Substitutions in an antibody Fv against a Streptomyces MbtH family NRPS accessory protein

Target sequence: MTDTPTDDQRMRVLINDEEQHAIVPEDFPAPAGWQESGFAGGVDACERWVEEHWPDIRPRSVREAIAAARTGTTGTI

Starting Fv: VH: QVQLQESGPGLVKPSETLSLTCAVSGYSISSGGDWGWIRQPPGKGLEWIGSIIFPGIPSYNPSLKSRVTISVDTSKNQFSLKLSSVTAADTAVYYCAGSLGFNRPFDNWGQGTLVTVSS VL: QSVLTQPPSVSAAPGQKVTISCSGSSSNMEKDVVSWYQQLPGTAPKLLIYDDLLRASGIPDRFSGSKSGTSATLGITGLQTGDEADYYCGTLSRRRRTVFGGGTKLEIK

In silico complex, binder last:
């Protein structure tokens, strides 16, 4: 039986090529397309780390497309 | 093809626990994903109850969190909702839903099951 | 309760276009991603738009999404009678919390 993880459960942060972040148990195998960030800890620590390192949760390709549109005109999409 | 199907009692007495199960076919919950419950009172809007990434982190609607438990049974490829201490305000259509990628919105939904809270 | 505000209803004629707004705040809209769902009468919601502007698989390009600051918009062009439905915006946060708007009924007249 699987239960909801607790603050004592050790977790790690995964990152994909779109710079999206996920928090998973430390021993959970990284799915295809996801790599270790190098950060691990309790749930709260991982959440704080993610908030610090992932300020815009849209995929990287979307963020870059929007930024390119702004530098080409008025800076509004 | 991924399919989700709700099951459970359609009638629950006040003060008791509402208990629903979502069976998932065409995809293994143990492969990951975000698995959630959303409800809709008759004639009203959608309310997110909570979700869980397997084998991951639960997240619950703050307004319901003291009464809600969401759990996963990987051997049956199912996830479940328990909502304790129900009242008539908990009468709604209950949907289970899944997101097969991390950080994706719910892109797979069950058909919904009406649960009525009544004496 | 919903913290995302949508108009209760909008209406338009077949072939026309319509926009549906979804207003939030700097705390729940600006940093979160927005999705849009269609709910046809008597059916489960269906994902239309995610990550503010991307169409879900199989959704025609006459459906579009955008977000600016604390407001998001669903656009629908070439309206068909089959588009008559309830439309919900929703947000997803880094903490995986989801919030839905109150819903907008689209009437095709």
């Amino acid at each position: 039986m699987t239960d909801t993880p607790t603050d004592d459960q050790r977790m790690r942060v995964l990152i994909n090529d779109e710079e999206q972040h996920a928090i998973v148990p430390e021993d959970f195998p990284a799915p295809a397309g996801w790599q270790e960030s190098g950060f691990a800890g309790g749930v709260d620590a991982c959440e704080r780390w993610v908030e610090e390192h992932w300020p815009d949760i849209r995929p990287r390709s979307v963020r870059e497309a929007i930024a390119a549109a702004r530098t080409g005109t008025t800076g509004t999409i | 093809q991924v399919q989700l199907q709700e099951s459970g009692p359609g009638l629950v007495k006040p003060s008791e626990t509402l208990s629903l199960t979502c069976a998932v076919s065409g995809y293994s919950i143990s492969s990951g994903g975000d698995w959630g419950w959303i409800r809709q009172p008759p004639g009203k809007g959608l309310e997110w109850i909570g979700s869980i990434i397997f084998p991951g982190i639960p997240s619950y609607n703050p307004s319901l969190k003291s009464r809600v438990t969401i759990s996963v049974d990987t051997s049956k490829n199912q996830f479940s909702l328990k909502l304790s201490s129900v009242t008539a305000a908990d009468t709604a259509v209950y949907y289970c839903a899944g997101s097969l990628g991390f950080n994706r919105p719910f892109d797979n939904w069950g058909q919904g099951t009406l649960v009525t809270v009544s004496s | 309760q919903s913290v995302l505000t949508q108009p209760p209803s909008v209406s338009a004629a077949p072939g026309q276009k319509v926009t549906i707004s979804c207003s939030g705040s700097s705390s729940n809209m600006e940093k979160d991603v927005v999705s849009w769902y269609q709910q046809l009468p008597g059916t489960a919601p269906k994902l239309l738009i995610y990550d503010d502007l991307l169409r879900a698989s199989g959704i025609p390009d006459r459906f579009s999404g955008s977000k600016s600051g604390t407001s998001a918009t669903l656009g629908i062009t070439g309206l068909q009678t089959g588009d008559e439905a309830d439309y919900y915006c929703g947000t997803l946060s880094r903490r995986r919390r989801t919030v839905f708007g109150g819903g907008t009924k689209l009437e095709i007249k």

HC and LC mark the binder's heavy and light chains, each numbered sequentially rather than by an antibody scheme. Every structure and binding outcome here is a computed prediction, not a measurement.

On one side of the site, HC Pro55 rests on target Pro25 and Phe28, HC Ile57 on target Met11, and HC Phe102 on target Trp34. On the other, LC Arg94 and Arg95 reach target Glu47, Glu51, Trp54, Pro55 and Ile57, while CDR-L1 and CDR-L2 cover target Ile57, Arg58, Val62 and Ile66. Each design is built from and compared with the best so far, called the parent.

Design 1. HC Phe54 has no stable target contact, while HC Phe102 lies against target Trp34. How do HC Phe54Ala and Phe102Tyr affect recognition? Result: Predicted recognition suffers, and the parent stays. No reliable bound arrangement emerges, so we cannot tell whether the lost ring or the added hydroxyl matters.

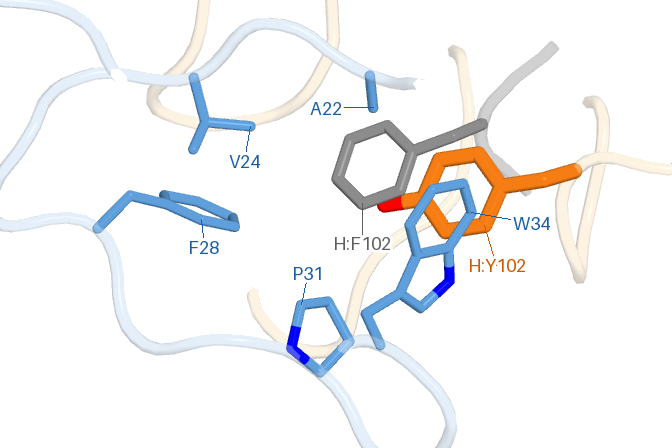
HC Phe102Tyr beside target Phe28, Pro31 and Trp34, with the old side chain gray, the new orange and target residues blue. Only one of the repeated predictions is pictured each time, with dashes for its possible hydrogen bonds; the text counts only contacts that most of the models share.

Design 2. HC Phe106, in CDR-H3, makes no lasting contact with the target. Is HC Phe106Leu a good or bad idea? Result: A good one; predicted affinity rises, and this becomes the parent. Leucine also stays off the target, but HC Phe102 gains target Phe28 and HC Asn103 gains target Gln20. The smaller side chain may let the loop settle better.

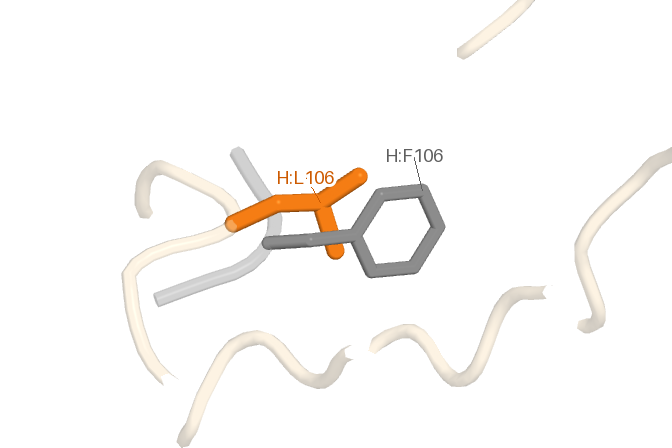
HC Phe106Leu, with no target residue near enough to draw.

Design 3. HC Phe54 has no stable partner, LC Asp32 grazes target Ile57, and LC Leu53 sits on target Val62 and Ile66. With HC Phe54Leu, LC Asp32Trp and LC Leu53Arg, would binding remain the same? Result: No, it is predicted to fall sharply, and the parent stays. The binder cannot be placed with confidence. A charge facing the hydrophobic helix is one suspect, the bulky tryptophan another.

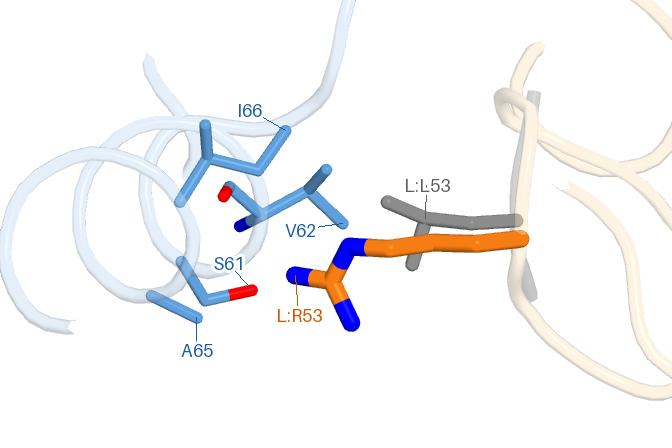
LC Leu53Arg overlaid on the parent's pose, by target Val62, Ala65 and Ile66.

Design 4. HC Ser31 brushes target Phe28, HC Phe54 lacks a partner, and LC Arg95 forms salt bridges with target Glu47 and Glu51. Do HC Ser31Tyr, HC Phe54Ser and LC Arg95Met strengthen binding? Result: No, modelled binding weakens, so none is kept. Methionine trades the salt bridges for packing against target Glu47 and Val50. Neither new HC residue holds the target, and HC Asn103 moves from target Gln20 to Trp54. No single cause is isolated.

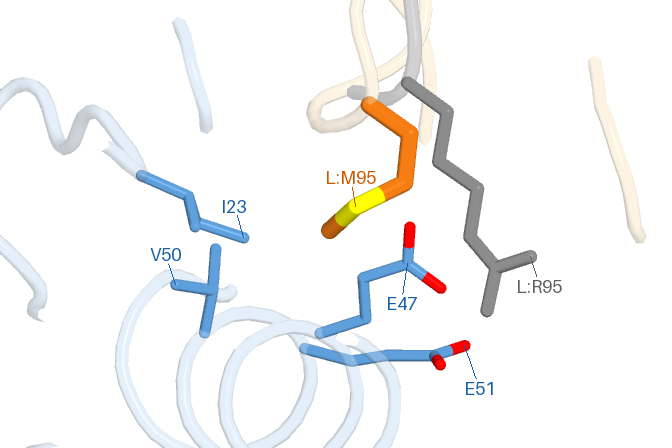
LC Arg95Met among target Ile23, Glu47, Val50 and Glu51.

Design 5. HC Gly56 skims target Thr4 and Pro5, HC Ile57 meets target Ile23, and HC Phe102 nestles among target Ala22, Val24, Phe28, Pro31 and Trp34. What do HC Gly56Tyr, Ile57Phe and Phe102Thr do to recognition? Result: Predicted recognition suffers greatly, and the parent stands. There is no dependable complex to inspect. Small, polar threonine probably cannot fill the ring's hydrophobic pocket, though the new aromatics could also crowd CDR-H2.

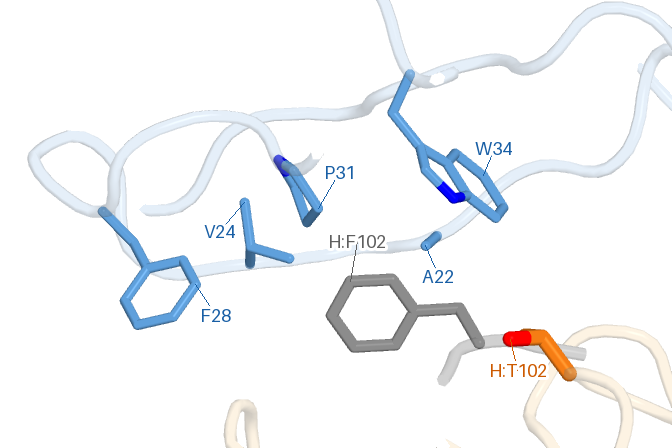
HC Phe102Thr with target Ala22, Val24, Phe28, Pro31 and Trp34.

Design 6. HC Ser30 just reaches target Phe28, while HC Gly32 and Phe54 have no regular contact. Are HC Ser30Asp, Gly32Pro and Phe54Asp good or bad for binding? Result: Bad; computed binding drops, and we keep the parent. HC Pro32 meets target Pro31, HC Asp54 grazes target Phe28, HC Asp30 finds no partner, and LC Arg94 loses target Val50. Acids may suit this nonpolar patch poorly, or proline may strain CDR-H1.

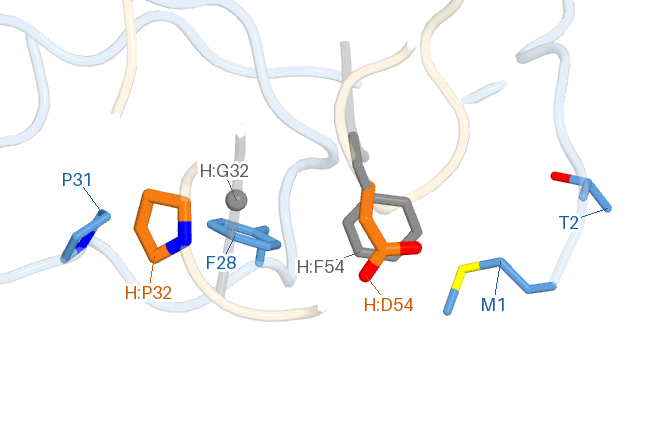
HC Phe54Asp and Gly32Pro near target Phe28 and Pro31.

Design 7. LC Arg94 lies along target Val50, Glu51, Trp54 and Ile57 and hydrogen-bonds to the backbone of target Trp54 and Pro55. LC Arg95 pairs with target Glu47 and Glu51. Would binding be unchanged by LC Arg94Leu and Arg95Gly? Result: No, a large decrease is predicted, and both are discarded. No trustworthy pose appears. Neither new side chain offers charge or hydrogen bonds, which plausibly releases CDR-L3 from this acidic surface.

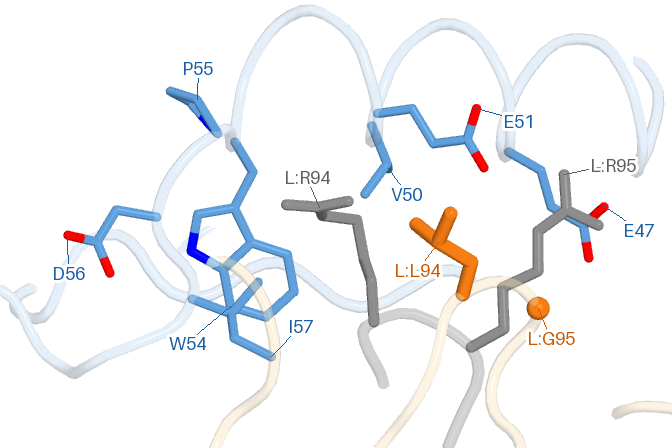
LC Arg94Leu and Arg95Gly overlaid on the parent's pose, by target Glu47, Glu51, Trp54 and Pro55.

Design 8. HC Pro58 leans on target Thr4, whereas HC Arg104 and LC Thr98 make no persistent contact. Do HC Pro58Thr, HC Arg104Asn and LC Thr98Met strengthen binding? Result: Yes, predicted binding strengthens, and all three join the parent. HC Thr58 only brushes target Thr4 and the other two remain unengaged, but HC Ile57 gains target Glu47. The benefit may come from loop positioning, with no one substitution earning the credit.

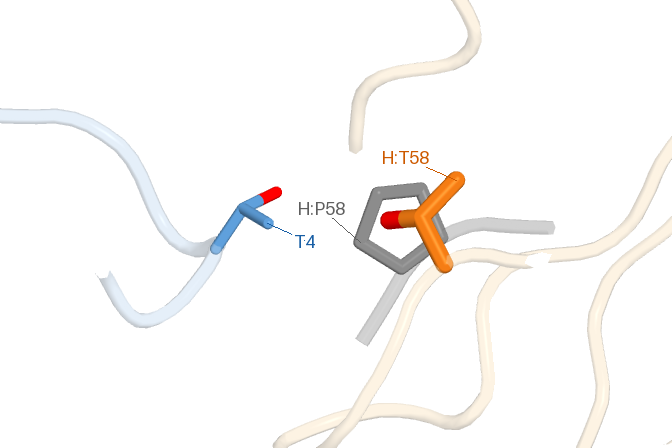
HC Pro58Thr beside target Thr4.

Design 9. HC Phe54 remains unpartnered, LC Leu92 grazes target Ile57, and LC Arg95 now pairs with target Glu51. How does recognition respond to HC Phe54Leu, LC Leu92Phe and LC Arg95Ile? Result: It suffers badly in the prediction, so the parent stays. Without a credible pose, contacts cannot explain this. Added bulk and lost charge might together disturb CDR-L3.

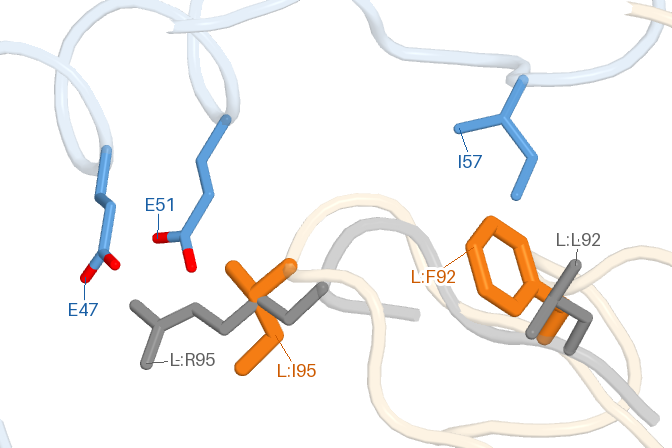
LC Arg95Ile and Leu92Phe with target Glu47, Glu51 and Ile57.

Design 10. HC Ser59 has no stable contact, and LC Leu53 touches target Val62, Ile66 and Ile77. Are HC Ser59Asn and LC Leu53Ile a good or bad idea? Result: Good; expected affinity rises, giving a new parent. Isoleucine keeps target Val62 and Ile66 but gives up Ile77, while asparagine finds no partner. The branched hydrophobe may fit the helix well, but the contacts do not explain the gain.

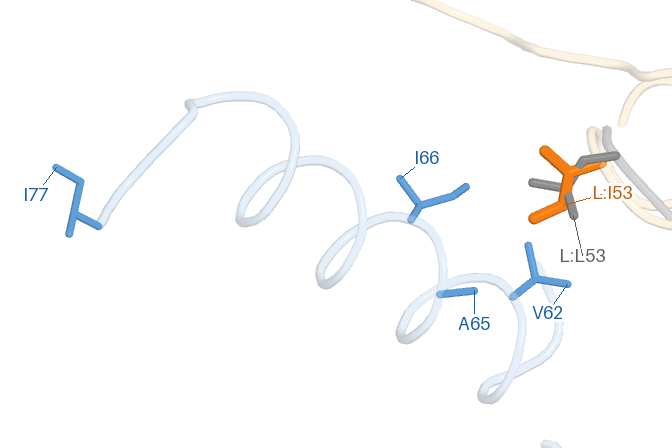
LC Leu53Ile with target Val62, Ala65, Ile66 and Ile77.

Design 11. HC Ile57 presses on target Ile23, Val43 and Glu47, and LC Arg95 forms a salt bridge with that same glutamate. Given HC Ile57Met and LC Arg95Asn, would binding remain the same? Result: Yes, predicted binding is about the same, and the parent is retained. Methionine preserves the contacts with target Ile23 and Val43, while asparagine holds nothing. The salt bridge therefore seems dispensable, at least in this pairing.

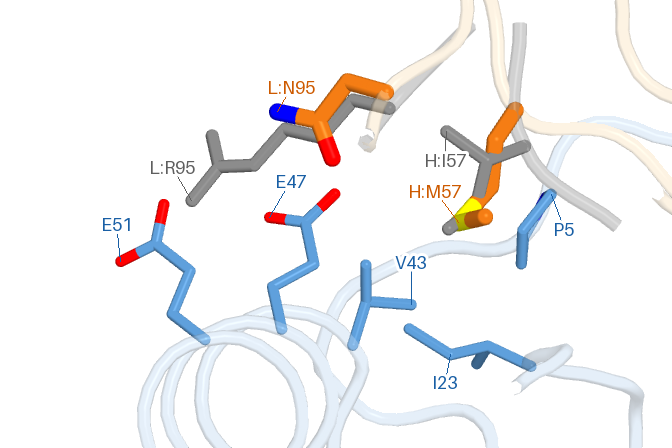
HC Ile57Met and LC Arg95Asn near target Ile23, Val43, Glu47 and Glu51.

Design 12. HC Gly33, in CDR-H1, has no consistent target contact. Does HC Gly33Ser strengthen binding? Result: No, modelled binding gets weaker, and glycine stays. Serine gains no partner, and the binder shifts: HC Ile57 loses target Val43 and Glu47, and HC Phe102 loses target Phe28. Glycine's small size or backbone freedom probably helps seat the neighbouring loops.

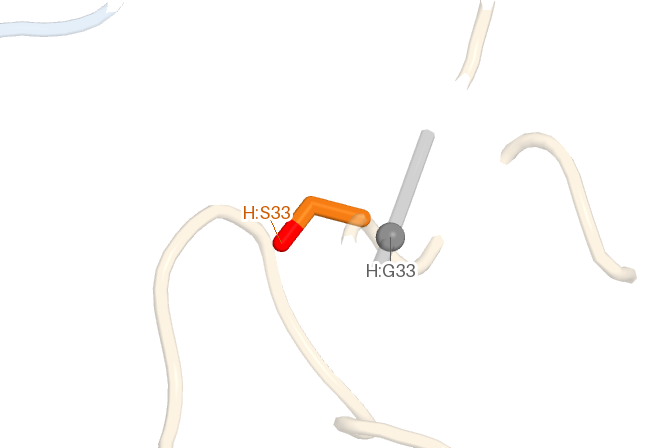
HC Gly33Ser, with no target residue within drawing range.

Design 13. HC Pro55 rests on target Pro25 and Phe28, while HC Gly56 skims target Asp3, Pro5, Met11 and Ile23. What effect do HC Pro55Ser and Gly56Ala have on recognition? Result: Predicted recognition looks essentially the same, and neither is adopted. The binder repositions, with serine disengaged, alanine on target Phe28, and HC Phe54 on target Ala22, Val24 and Phe28. These gains may offset HC Ile57 losing target Ile23, Val43 and Glu47.

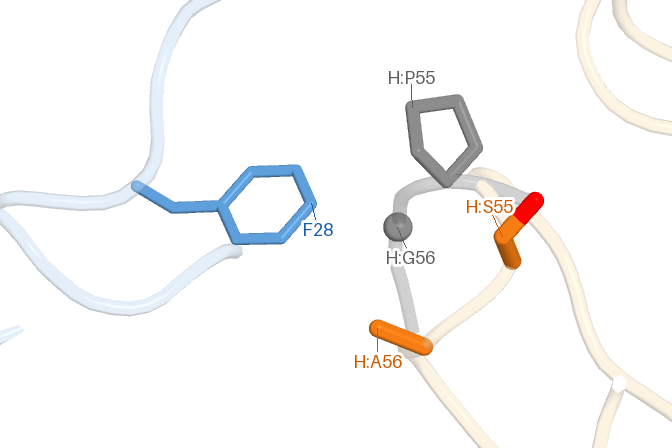
HC Gly56Ala and Pro55Ser by target Phe28, with the parent overlaid on the new pose.

Design 14. HC Gly56 has those same glancing contacts in the parent. Is HC Gly56Ala alone good or bad? Result: Neither, really; computed binding holds steady, and the parent stays. Alanine lightly touches target Pro5, Met11, Ile23 and Pro25, while HC Ile57 loses target Glu47. There appears to be room for a methyl group, but no reward.

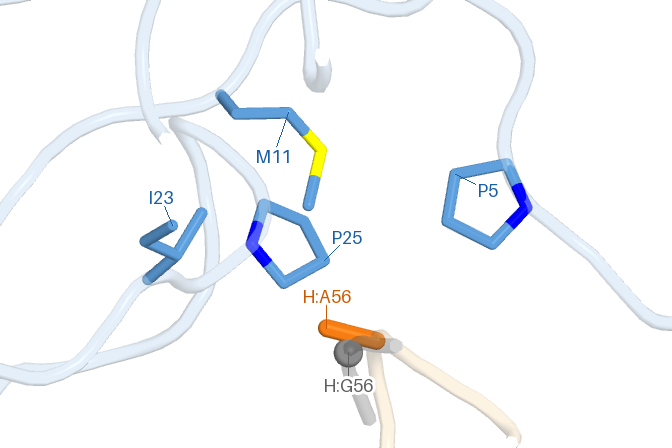
HC Gly56Ala among target Pro5, Met11, Ile23 and Pro25.

Design 15. LC Ala56, in CDR-L2, does not engage the target. If LC Ala56Pro were the only difference, would binding remain the same? Result: Yes, roughly so in the prediction, and alanine is kept. Proline makes no stable contact either, and the loop seems to tolerate its rigidity.

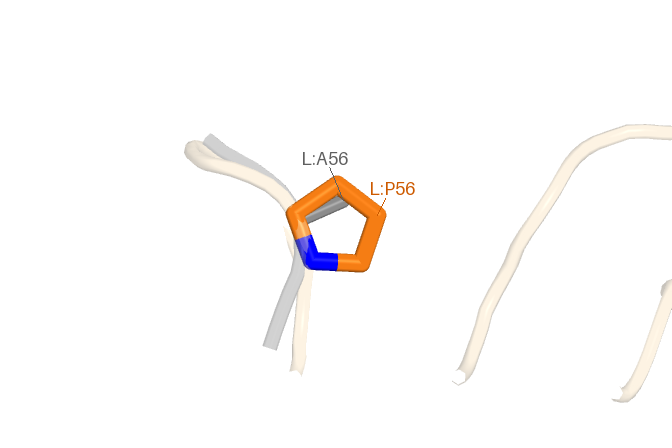
LC Ala56Pro, with no target residue close enough to show.

Design 16. HC Gly56 only skims the target, and HC Gly101 and Pro105 make no lasting contact. Do HC Gly56Ala, Gly101Pro and Pro105Ala strengthen binding? Result: No, predicted binding is far weaker, and the parent stands. HC Ala56 meets target Pro25, and salt bridges join LC Asp52 to target Arg58 and LC Arg95 to target Glu51. Yet HC Phe102 loses target Val24 and Phe28, and HC Ile57 loses target Glu47. Since HC Gly56Ala alone is neutral, the CDR-H3 substitutions, though still off the target, probably distort their loop.

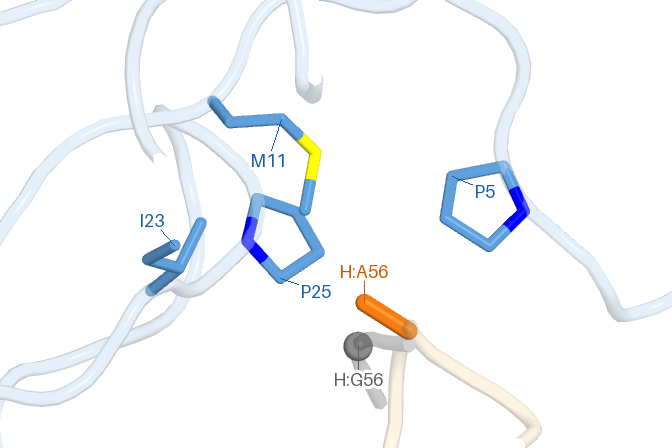
HC Gly56Ala beside target Pro5, Met11, Ile23 and Pro25.

Design 17. LC Leu92 brushes target Ile57, while LC Arg94 spans target Val50, Glu51, Trp54 and Ile57 and bonds to the target backbone. How do LC Leu92Ser and Arg94Ser affect recognition? Result: Modelled recognition suffers, and both are dropped. LC Ser92 still grazes target Ile57, but LC Ser94 keeps only packing on target Trp54. Losing arginine's reach and hydrogen bonds likely outweighs a new salt bridge between LC Arg95 and target Glu51.

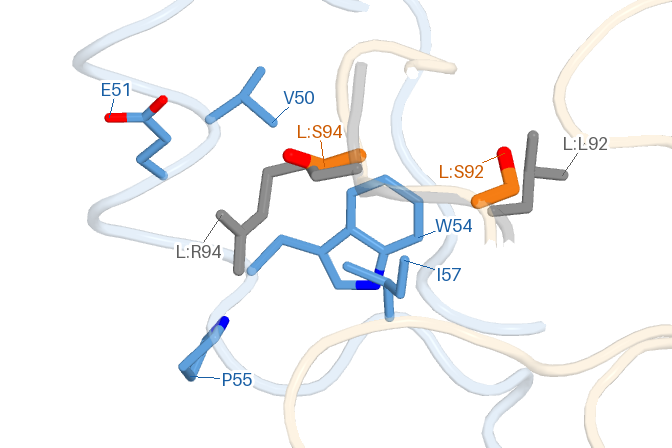
LC Arg94Ser and Leu92Ser with target Val50, Glu51, Trp54, Pro55 and Ile57.

The best overall is design 10, carrying HC Pro58Thr, Ser59Asn, Arg104Asn and Phe106Leu with LC Leu53Ile and Thr98Met. It is predicted to bind far better than the start, with moderate confidence in its interface.

Final Fv: VH: QVQLQESGPGLVKPSETLSLTCAVSGYSISSGGDWGWIRQPPGKGLEWIGSIIFPGITNYNPSLKSRVTISVDTSKNQFSLKLSSVTAADTAVYYCAGSLGFNNPLDNWGQGTLVTVSS VL: QSVLTQPPSVSAAPGQKVTISCSGSSSNMEKDVVSWYQQLPGTAPKLLIYDDILRASGIPDRFSGSKSGTSATLGITGLQTGDEADYYCGTLSRRRRMVFGGGTKLEIK

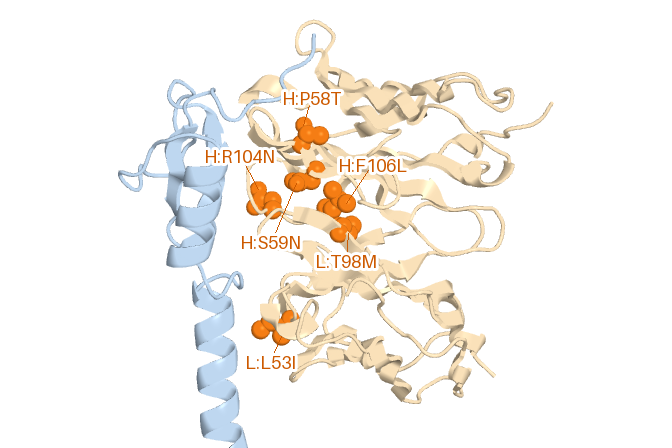
The final complex, with the target pale blue, the binder pale orange and side chains that differ from the start as orange spheres.

What, then, does this target want? The predictions favor phenylalanine at HC 102, in the pocket of target Ala22, Val24, Phe28, Pro31 and Trp34, with HC Asn103 hydrogen-bonding to the backbone of target His21. They also favor arginine at LC 94, long enough to pack along the target and bond to its backbone at Trp54 and Pro55. Both anchors are inferred, since neither is replaced alone.

Around them, the predictions favor aliphatic side chains at HC 57, against target Ile23 and Val43, and at LC 53, against target Val62 and Ile66. LC Val33, Asp51 and Asp52 cover target Ile57 to Pro59. The LC Arg95 salt bridge and HC Pro55 packing look more negotiable.

The predicted gains come from designs that keep the anchors and mostly alter supporting positions, most clearly leucine at HC 106. The predictions argue against shortening the anchors, putting serine at HC 33, or relocating proline within CDR-H3, and more tentatively against adding charge beside the hydrophobic patches. Every design replacing HC Phe54 also fares worse, though always with other substitutions, so a residue with little target contact is not necessarily free to change.